An arginine, its long side chain ending in a flat, positively charged group, sits on a short helix of the target, a DUF4189 domain-containing protein from Pseudomonadota. The partner designed for it is a 94-residue minibinder. All structures and binding effects here are model predictions, and experiments might show otherwise.

Target sequence: MIKKSFVFTALVFATCLVPPPATAEEETGLAAIHDQRREGNRICMSSHFHYGSSSGHKTRKEAEIAAIRDWAGFTAWEYGLPWGSYRLAASKSMNCSQSGATWGCQVEARPCKPITRKKG

Starting binder sequence: MAYVSEISVADNKEEIISIIKEALELSEDGAFQLFIGTDNDDIYFVESYDGIISVYLYDDDDDDDDPIYVAESAEELYEWLEENFDKVKIYAYN

A model of the two together, with the target as the first chain:
């Protein structure tokens, strides 16, 4: 029930042109400023990348996960939850390095969303 | 925010099922992924769509990405974890 706590689109319709990042459950409208294309069963940003980063992790795998979560969290915050799946993202690139005993990673990928249609 | 603690799978059944259920509600329609690190040093992405839970191995370079396991409930996913691993780290969404 957490993310579906709510969207009162009916209440906000008079001002809905304003609050793009307010609803983490829905698309925010900000994705529409970028060119998008269909890639298989997904709609993807054609050329726009998002980035994520991490540092200070004990293992490379932990650093990779942290960078992915950073990417996904920012992407879902900016565009809405349907865009925040790293598995669905396109043009993924992950680069990691070690500094002393800890790891950091940087990730980039073009956000994608699933093509879904649900009738209530 | 529930995440990131290496925990015994057998000893934490109710907690793991609860974390899975919470994370899967948030991943509906492909939005977020639950990440599970295992004692074999593998990491899995776990997603739900329409009540079907799909498990994917992280670090597969192939875009032709098939799930390695499919579960129909959080309890079934827990059973898979318990059968295959002694300890896990669960990285729930923020």
């Amino acid at each position: 029930m957490i993310k579906k706590s709510f969207v009162f689109t009916a209440l906000v319709f008079a001002t809905c042109l304003v609050p793009p990042p307010a609803t983490a459950e829905e698309e925010t409208g900000l994705a529409a400023i970028h060119d998008q294309r269909r890639e298989g069963n997904r709609i993807c940003m054609s050329s726009h990348f998002h980035y994520g980063s991490s540092s200070g992790h004990k293992t490379r795998k932990e650093a990779e996960i942290a960078a992915i979560r950073d990417w996904a969290g920012f992407t879902a915050w900016e565009y809405g939850l349907p865009w925040g799946s790293y598995r669905l993202a396109a043009s993924k690139s992950m680069n990691c390095s070690q500094s002393g005993a800890t790891w950091g990673c940087q990730v980039e990928a073009r956000p994608c969303k699933p093509i879904t249609r649900k009738k209530g | 925010m529930a995440y990131v603690s290496e925990i015994s799978v057998a000893d934490n059944k109710e907690e793991i099922i609860s974390i899975i259920k919470e994370a899967l509600e948030l991943s509906e329609d492909g939005a977020f992924q639950l990440f599970i690190g295992t004692d074999n040093d593998d990491i899995y992405f776990v997603e739900s769509y329409d009540g079907i839970i799909s498990v994917y191995l992280y670090d597969d370079d192939d875009d032709d990405d098939d799930p390695i396991y499919v579960a129909e409930s959080a309890e079934e996913l827990y059973e898979w974890l318990e059968e295959n691993f002694d300890k896990v780290k669960i990285y729930a969404y923020n």

That arginine is the target's Arg87. At the start, the binder's Phe45 and Tyr56 lie against it, and Glu47 forms a salt bridge with it. On a neighbouring target helix, Ile65 meets the binder's Phe35, Ile43 and Tyr91. Each mutant is compared with the parent sequence, meaning the best design so far, and all mutations are in the binder.

With p.Gly37Leu and p.Asp41Glu, the mutant is predicted to bind far better, and it becomes the parent sequence. On the binder's first strand, Gly37 makes no lasting contact, whereas leucine reaches the target's Ile65. Binder position 41 only grazes the target's Lys61 with either acid. Added hydrophobic burial is a plausible cause, although the mutations come together and the pose shifts.

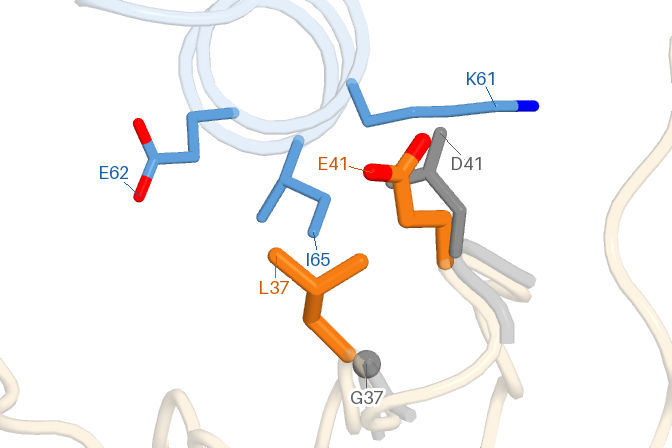
p.Gly37Leu and p.Asp41Glu, with old side chains gray, new ones orange, and the target's Lys61, Glu62 and Ile65 blue. Dashes in these pictures mark polar contacts in a single prediction; the text counts only contacts that most of the models share.

Combining p.Glu28Asp, p.Glu47Lys and p.Asp65Tyr gives far worse predicted binding, with no reliable pose. In the parent sequence, Glu47 on the second strand pairs with the target's Arg87 and hydrogen-bonds to its Ser85. Lysine would put like charges together, making it a likelier culprit than the loop mutations, whose original residues make little or no contact.

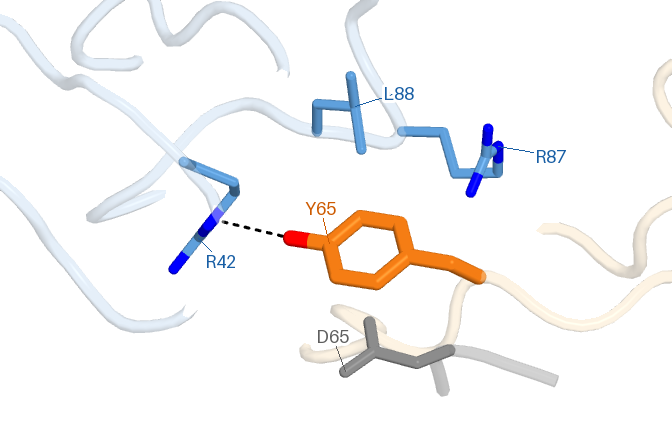
p.Asp65Tyr with the target's Arg42, Arg87 and Leu88.

A mutant carrying p.Glu28Lys, p.Ala31Gly and p.Gln33Glu is predicted to bind about as well as the parent sequence, which stays. Binder positions 28 and 31 remain marginal. Glu33 trades glutamine's hydrogen bond to the target's Gly84 backbone for bonds to Ser85 and the backbone of Tyr86 and Arg87. New polar contacts may only repay the cost of shedding water.

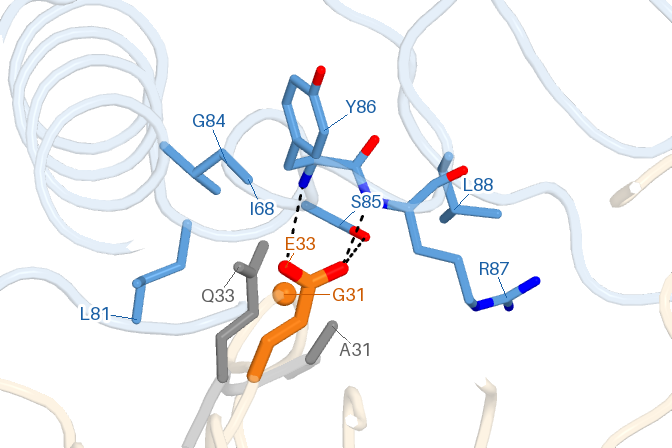
p.Gln33Glu and p.Ala31Gly with the target's Ile68, Leu81 and Gly84 through Leu88.

The mutations p.Phe32Pro, p.Asp60Glu and p.Phe85Tyr yield a mutant predicted to bind better, and all are kept. On the first strand, Pro32 rests on the target's Ser85, a contact phenylalanine lacks, and the binder's Tyr93 gains a backbone hydrogen bond with the target's Arg69. Binder position 60 stays near the like charge of the target's Glu64, and position 85 stays out of contact. Proline's compact ring may help, but its share is not isolated.

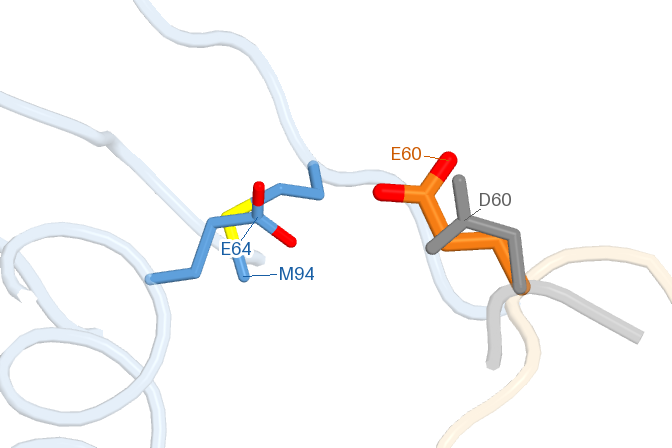
p.Asp60Glu with the target's Glu64 and Met94.

When p.Leu37Val accompanies p.Ile43Trp, predicted binding is far worse. Both binder positions lose the target's Ile65: valine seems too short, and bulky tryptophan, on the second strand, meets only the target's Lys61. The salt bridge from the binder's Lys89 to the target's Glu62 also disappears. This patch appears sensitive to shape as well as hydrophobicity.

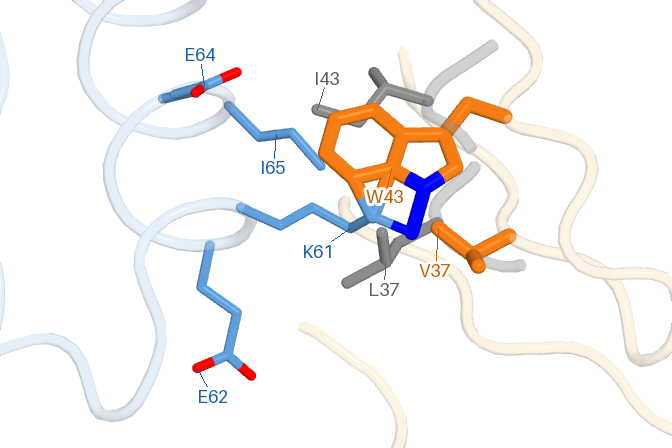
p.Ile43Trp and p.Leu37Val with the target's Lys61, Glu62, Glu64 and Ile65.

Together, p.Ile43Leu, p.Phe45Met and p.Asp65Asn are predicted to make the design bind far worse. Leu43 keeps the target's Ile65 but leaves Lys61, while flexible Met45 keeps the target's Arg87 but loses Ile68 and Tyr86. Neutralizing the binder's loop residue Asp65 removes a salt bridge to Arg87. Any of these losses could contribute.

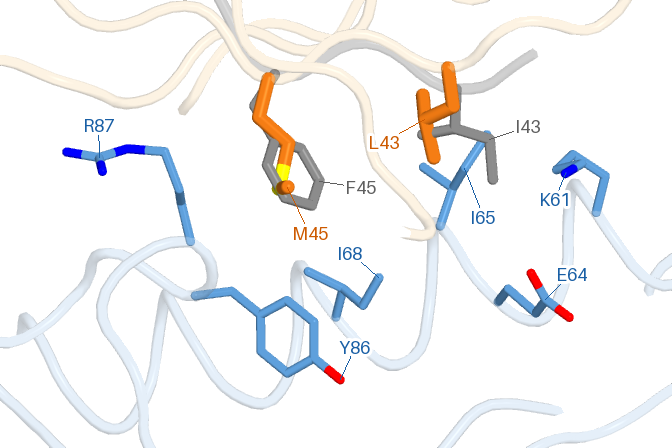
p.Phe45Met and p.Ile43Leu with the target's Lys61, Glu64, Ile65, Ile68, Tyr86 and Arg87.

On its own, p.Phe45His is predicted to bind worse. From the second strand, phenylalanine spans the target's Ile68, Tyr86 and Arg87, whereas the smaller, more polar histidine merely brushes the latter pair. Taken with the methionine mutant, this suggests a need for a broad, nonpolar ring.

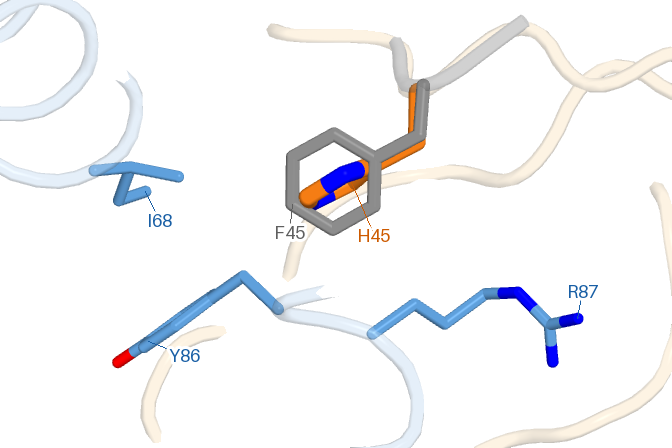
p.Phe45His with the target's Ile68, Tyr86 and Arg87.

The mutant with p.Ala31Arg, p.Glu60Pro and p.Tyr91Leu is expected to bind far worse. Arg31 keeps the target's Leu81 but loses Gly84, and Leu91, on the fifth strand, keeps the target's Ile65 but loses Arg69. The pose shifts, and the binder's Tyr93 gives up its backbone bond to Arg69. Any relief from removing the acid near the target's Glu64 is apparently outweighed.

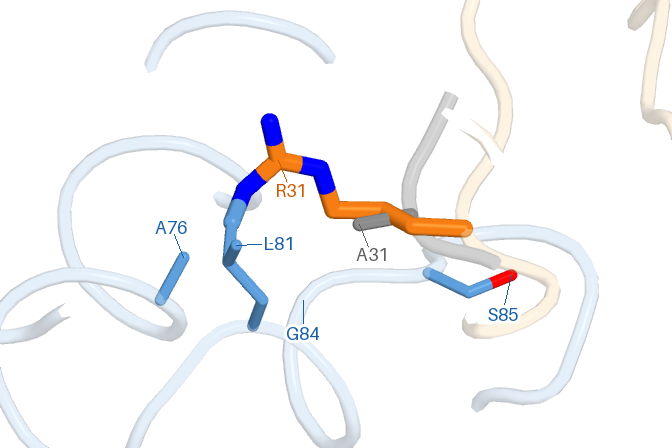
p.Ala31Arg with the target's Ala76, Leu81, Gly84 and Ser85.

The single mutation p.Phe35Ile is predicted to bind better and enters the parent sequence. This first-strand residue retains the target's Ile65 and Arg69 but releases Ile68. The binder's Tyr93 exchanges its bond to Arg69 for packing on the target's Ala72 and a hydrogen bond to the Tyr86 backbone, while the binder's Glu47 loses its bond to Ser85. A smaller, strand-favoring side chain may let its neighbours settle more comfortably.

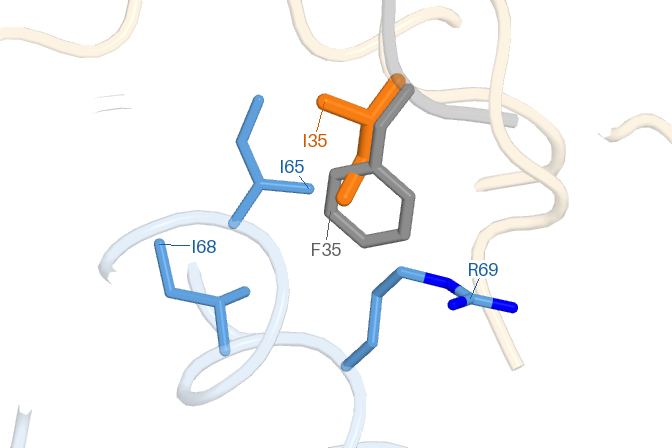
p.Phe35Ile with the target's Ile65, Ile68 and Arg69.

Pairing p.Ala31Val with p.Tyr56Phe leaves predicted binding essentially unchanged, and neither is retained. Valine makes fuller contact with the target's Leu81, to no evident benefit. On the third strand, phenylalanine lies against the target's Arg87 as tyrosine does, suggesting that the hydroxyl is dispensable.

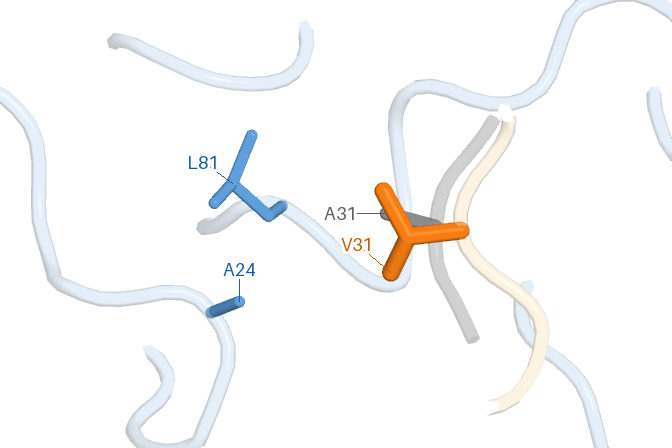
p.Ala31Val with the target's Ala24 and Leu81.

With p.Leu37Val, p.Tyr56Leu and p.Tyr93Ser, the design is predicted to bind far worse and cannot be placed with confidence. In the parent sequence, these positions touch the target's Ile65, Arg87 and Ala72, respectively, and serine is too short to reproduce Tyr93's bond to the target's Tyr86 backbone. Shrinking them all probably removes support across the interface.

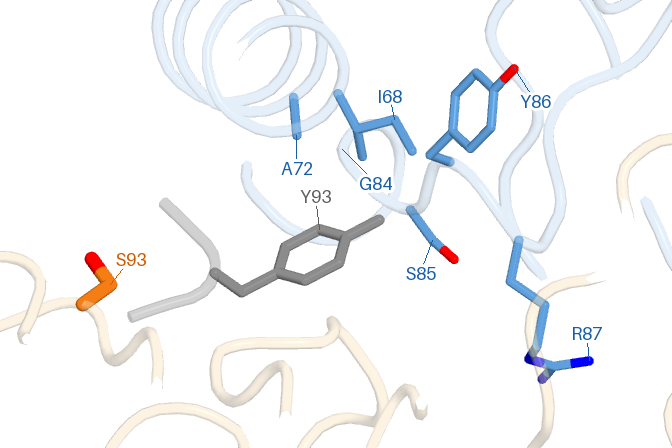
p.Tyr93Ser, overlaid on the parent sequence's pose, with the target's Ile68, Ala72 and Gly84 through Arg87.

Introducing p.Ala31Gly, p.Tyr49Trp and p.Tyr56Asp gives better predicted binding and a new parent sequence. On the second strand, Tyr49 contacts the target's Lys118, but tryptophan instead covers its nonpolar Pro82, Leu88 and Pro114. Asp56 adds a salt bridge to the target's Arg87. Gly31 remains marginal, though the adjacent Pro32 gains the target's Leu81 and Gly84. Both burial and charge pairing could account for the gain.

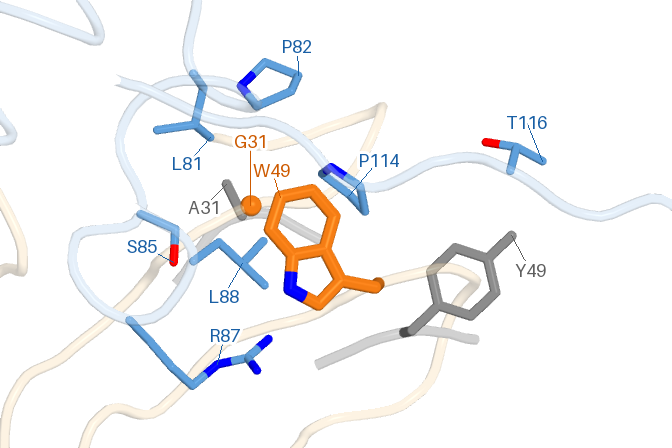
p.Tyr49Trp and p.Ala31Gly with the target's Leu81, Pro82, Ser85, Arg87, Leu88, Pro114 and Thr116.

A mutant bearing p.Glu41Asp, p.Glu47Arg and p.Tyr91Arg is predicted to bind far worse, and no dependable pose emerges. The new arginines replace an acid paired with the target's Arg87 and a ring lying on its Ile65 and Arg69. Repulsion is plausible at both places, whereas binder position 41 has little contact to lose.

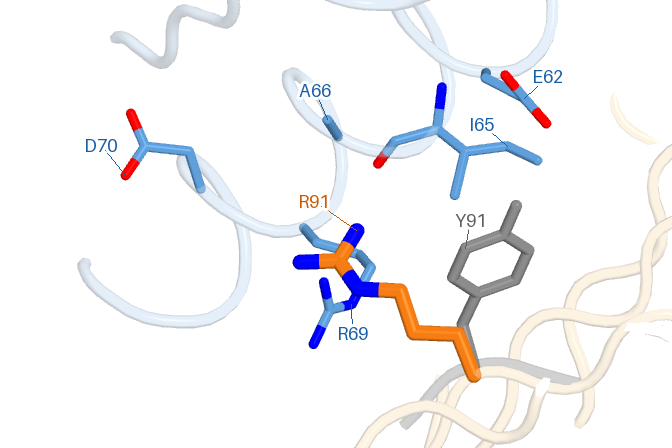
p.Tyr91Arg, overlaid on the parent sequence's pose, with the target's Glu62, Ile65, Ala66, Arg69 and Asp70.

For p.Glu47Asp with p.Asp56His, the prediction is worse binding. The shorter Asp47 preserves the salt bridge to the target's Arg87 but loses its packing there and the hydrogen bond to Ser85. His56 touches Arg87 without an ion pair. The pose shifts, and the binder's Trp49 leaves the target's Pro82 and Leu88. Glutamate's reach may therefore matter alongside its charge.

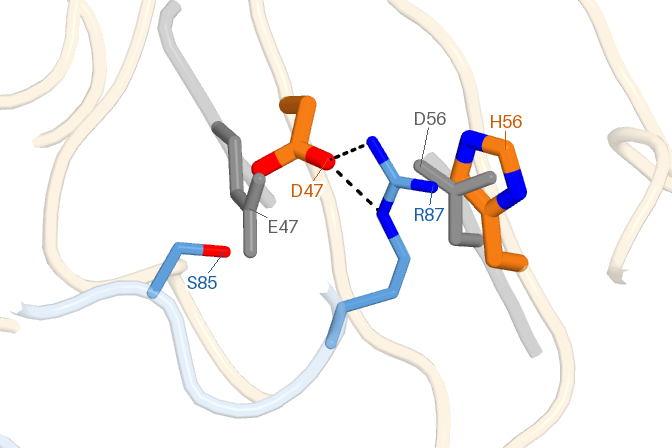
p.Glu47Asp and p.Asp56His with the target's Ser85 and Arg87.

The combination of p.Gln33Glu, p.Asp56Ala and p.Ala92Pro is predicted to bind much like the parent sequence, which is retained. Glu33 makes no lasting contact, and Pro92 preserves the backbone hydrogen bond with the target's Arg69. Ala56 gives up the salt bridge to the target's Arg87, while the binder's Asp65 gains a backbone bond there. That salt bridge thus seems expendable.

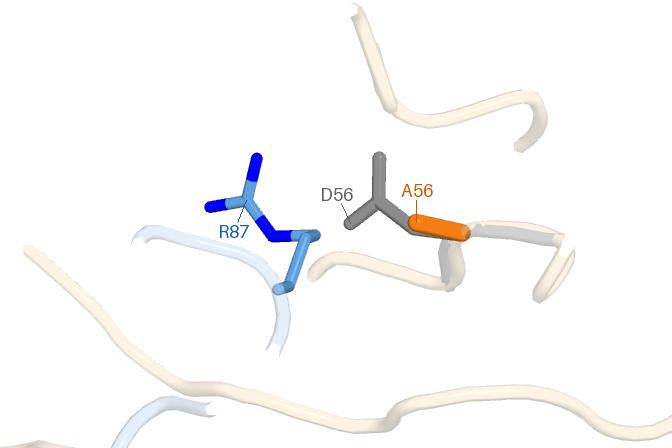
p.Asp56Ala with the target's Arg87.

With p.Asp56Tyr, p.Ala92Ile and p.Asn94Gln, predicted binding stays about level, so the parent sequence stands. Tyr56 rests on the target's Arg87, whose salt bridge passes to the binder's Asp65. Ile92 keeps the backbone bond with the target's Arg69, and terminal Gln94 only skims Ala72, Gly73 and their surroundings. Tolerance of tyrosine here suggests that Trp49 contributes more than Asp56 to the gain they share.

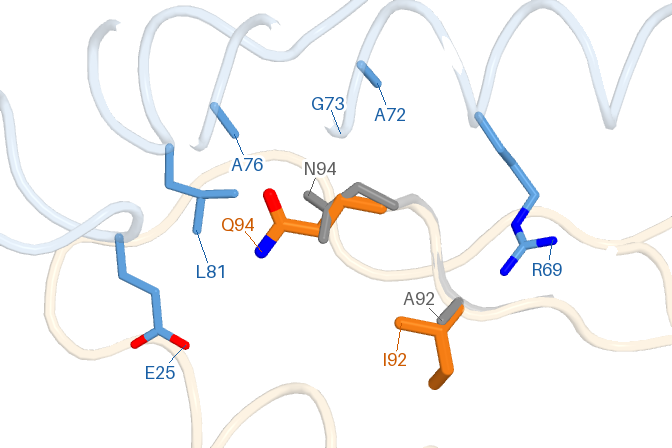
p.Asn94Gln and p.Ala92Ile with the target's Glu25, Arg69, Ala72, Gly73, Ala76 and Leu81.

The best design overall carries p.Ala31Gly, p.Phe32Pro, p.Phe35Ile, p.Gly37Leu, p.Asp41Glu, p.Tyr49Trp, p.Tyr56Asp, p.Asp60Glu and p.Phe85Tyr. It has a confidently modelled interface and is predicted to bind far better than the start.

Final binder sequence: MAYVSEISVADNKEEIISIIKEALELSEDGGPQLIILTDNEDIYFVESWDGIISVDLYDEDDDDDDPIYVAESAEELYEWLEENYDKVKIYAYN

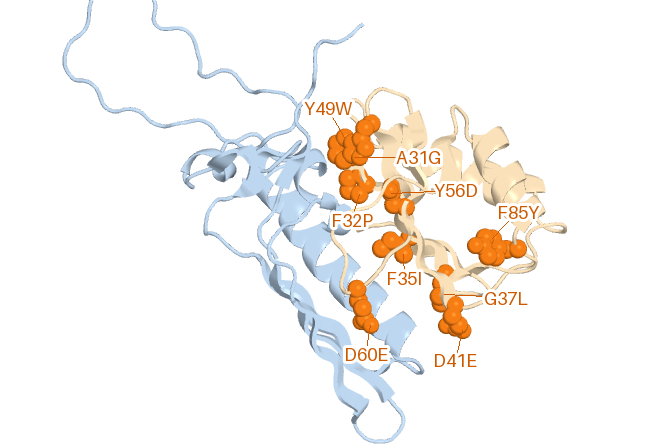
The final complex, with the target pale blue, the binder pale orange, and side chains that differ from the start as orange spheres.

For this target, the predictions favor well-fitted aliphatic side chains around its Ile65, supplied by the binder's Ile35, Leu37 and Ile43, with Tyr91 extending to the target's Arg69. At the target's Arg87, they favor a nonpolar aromatic ring at binder position 45 and glutamate at 47. Around the edges, the binder's Trp49 covers the target's Pro82, Leu88 and Pro114, Pro32 fits against Leu81, Gly84 and Ser85, and Tyr93 reaches Ala72 and the Tyr86 backbone. Binder positions 33, 56 and 92 accept several substitutions, as does 31 among small residues.

The predictions disfavor histidine at binder position 45. Less certainly, because these mutations come in groups, they also disfavor a positive or shortened side chain at 47, valine at 37, tryptophan at 43, and loss of the rings at 45, 91 and 93.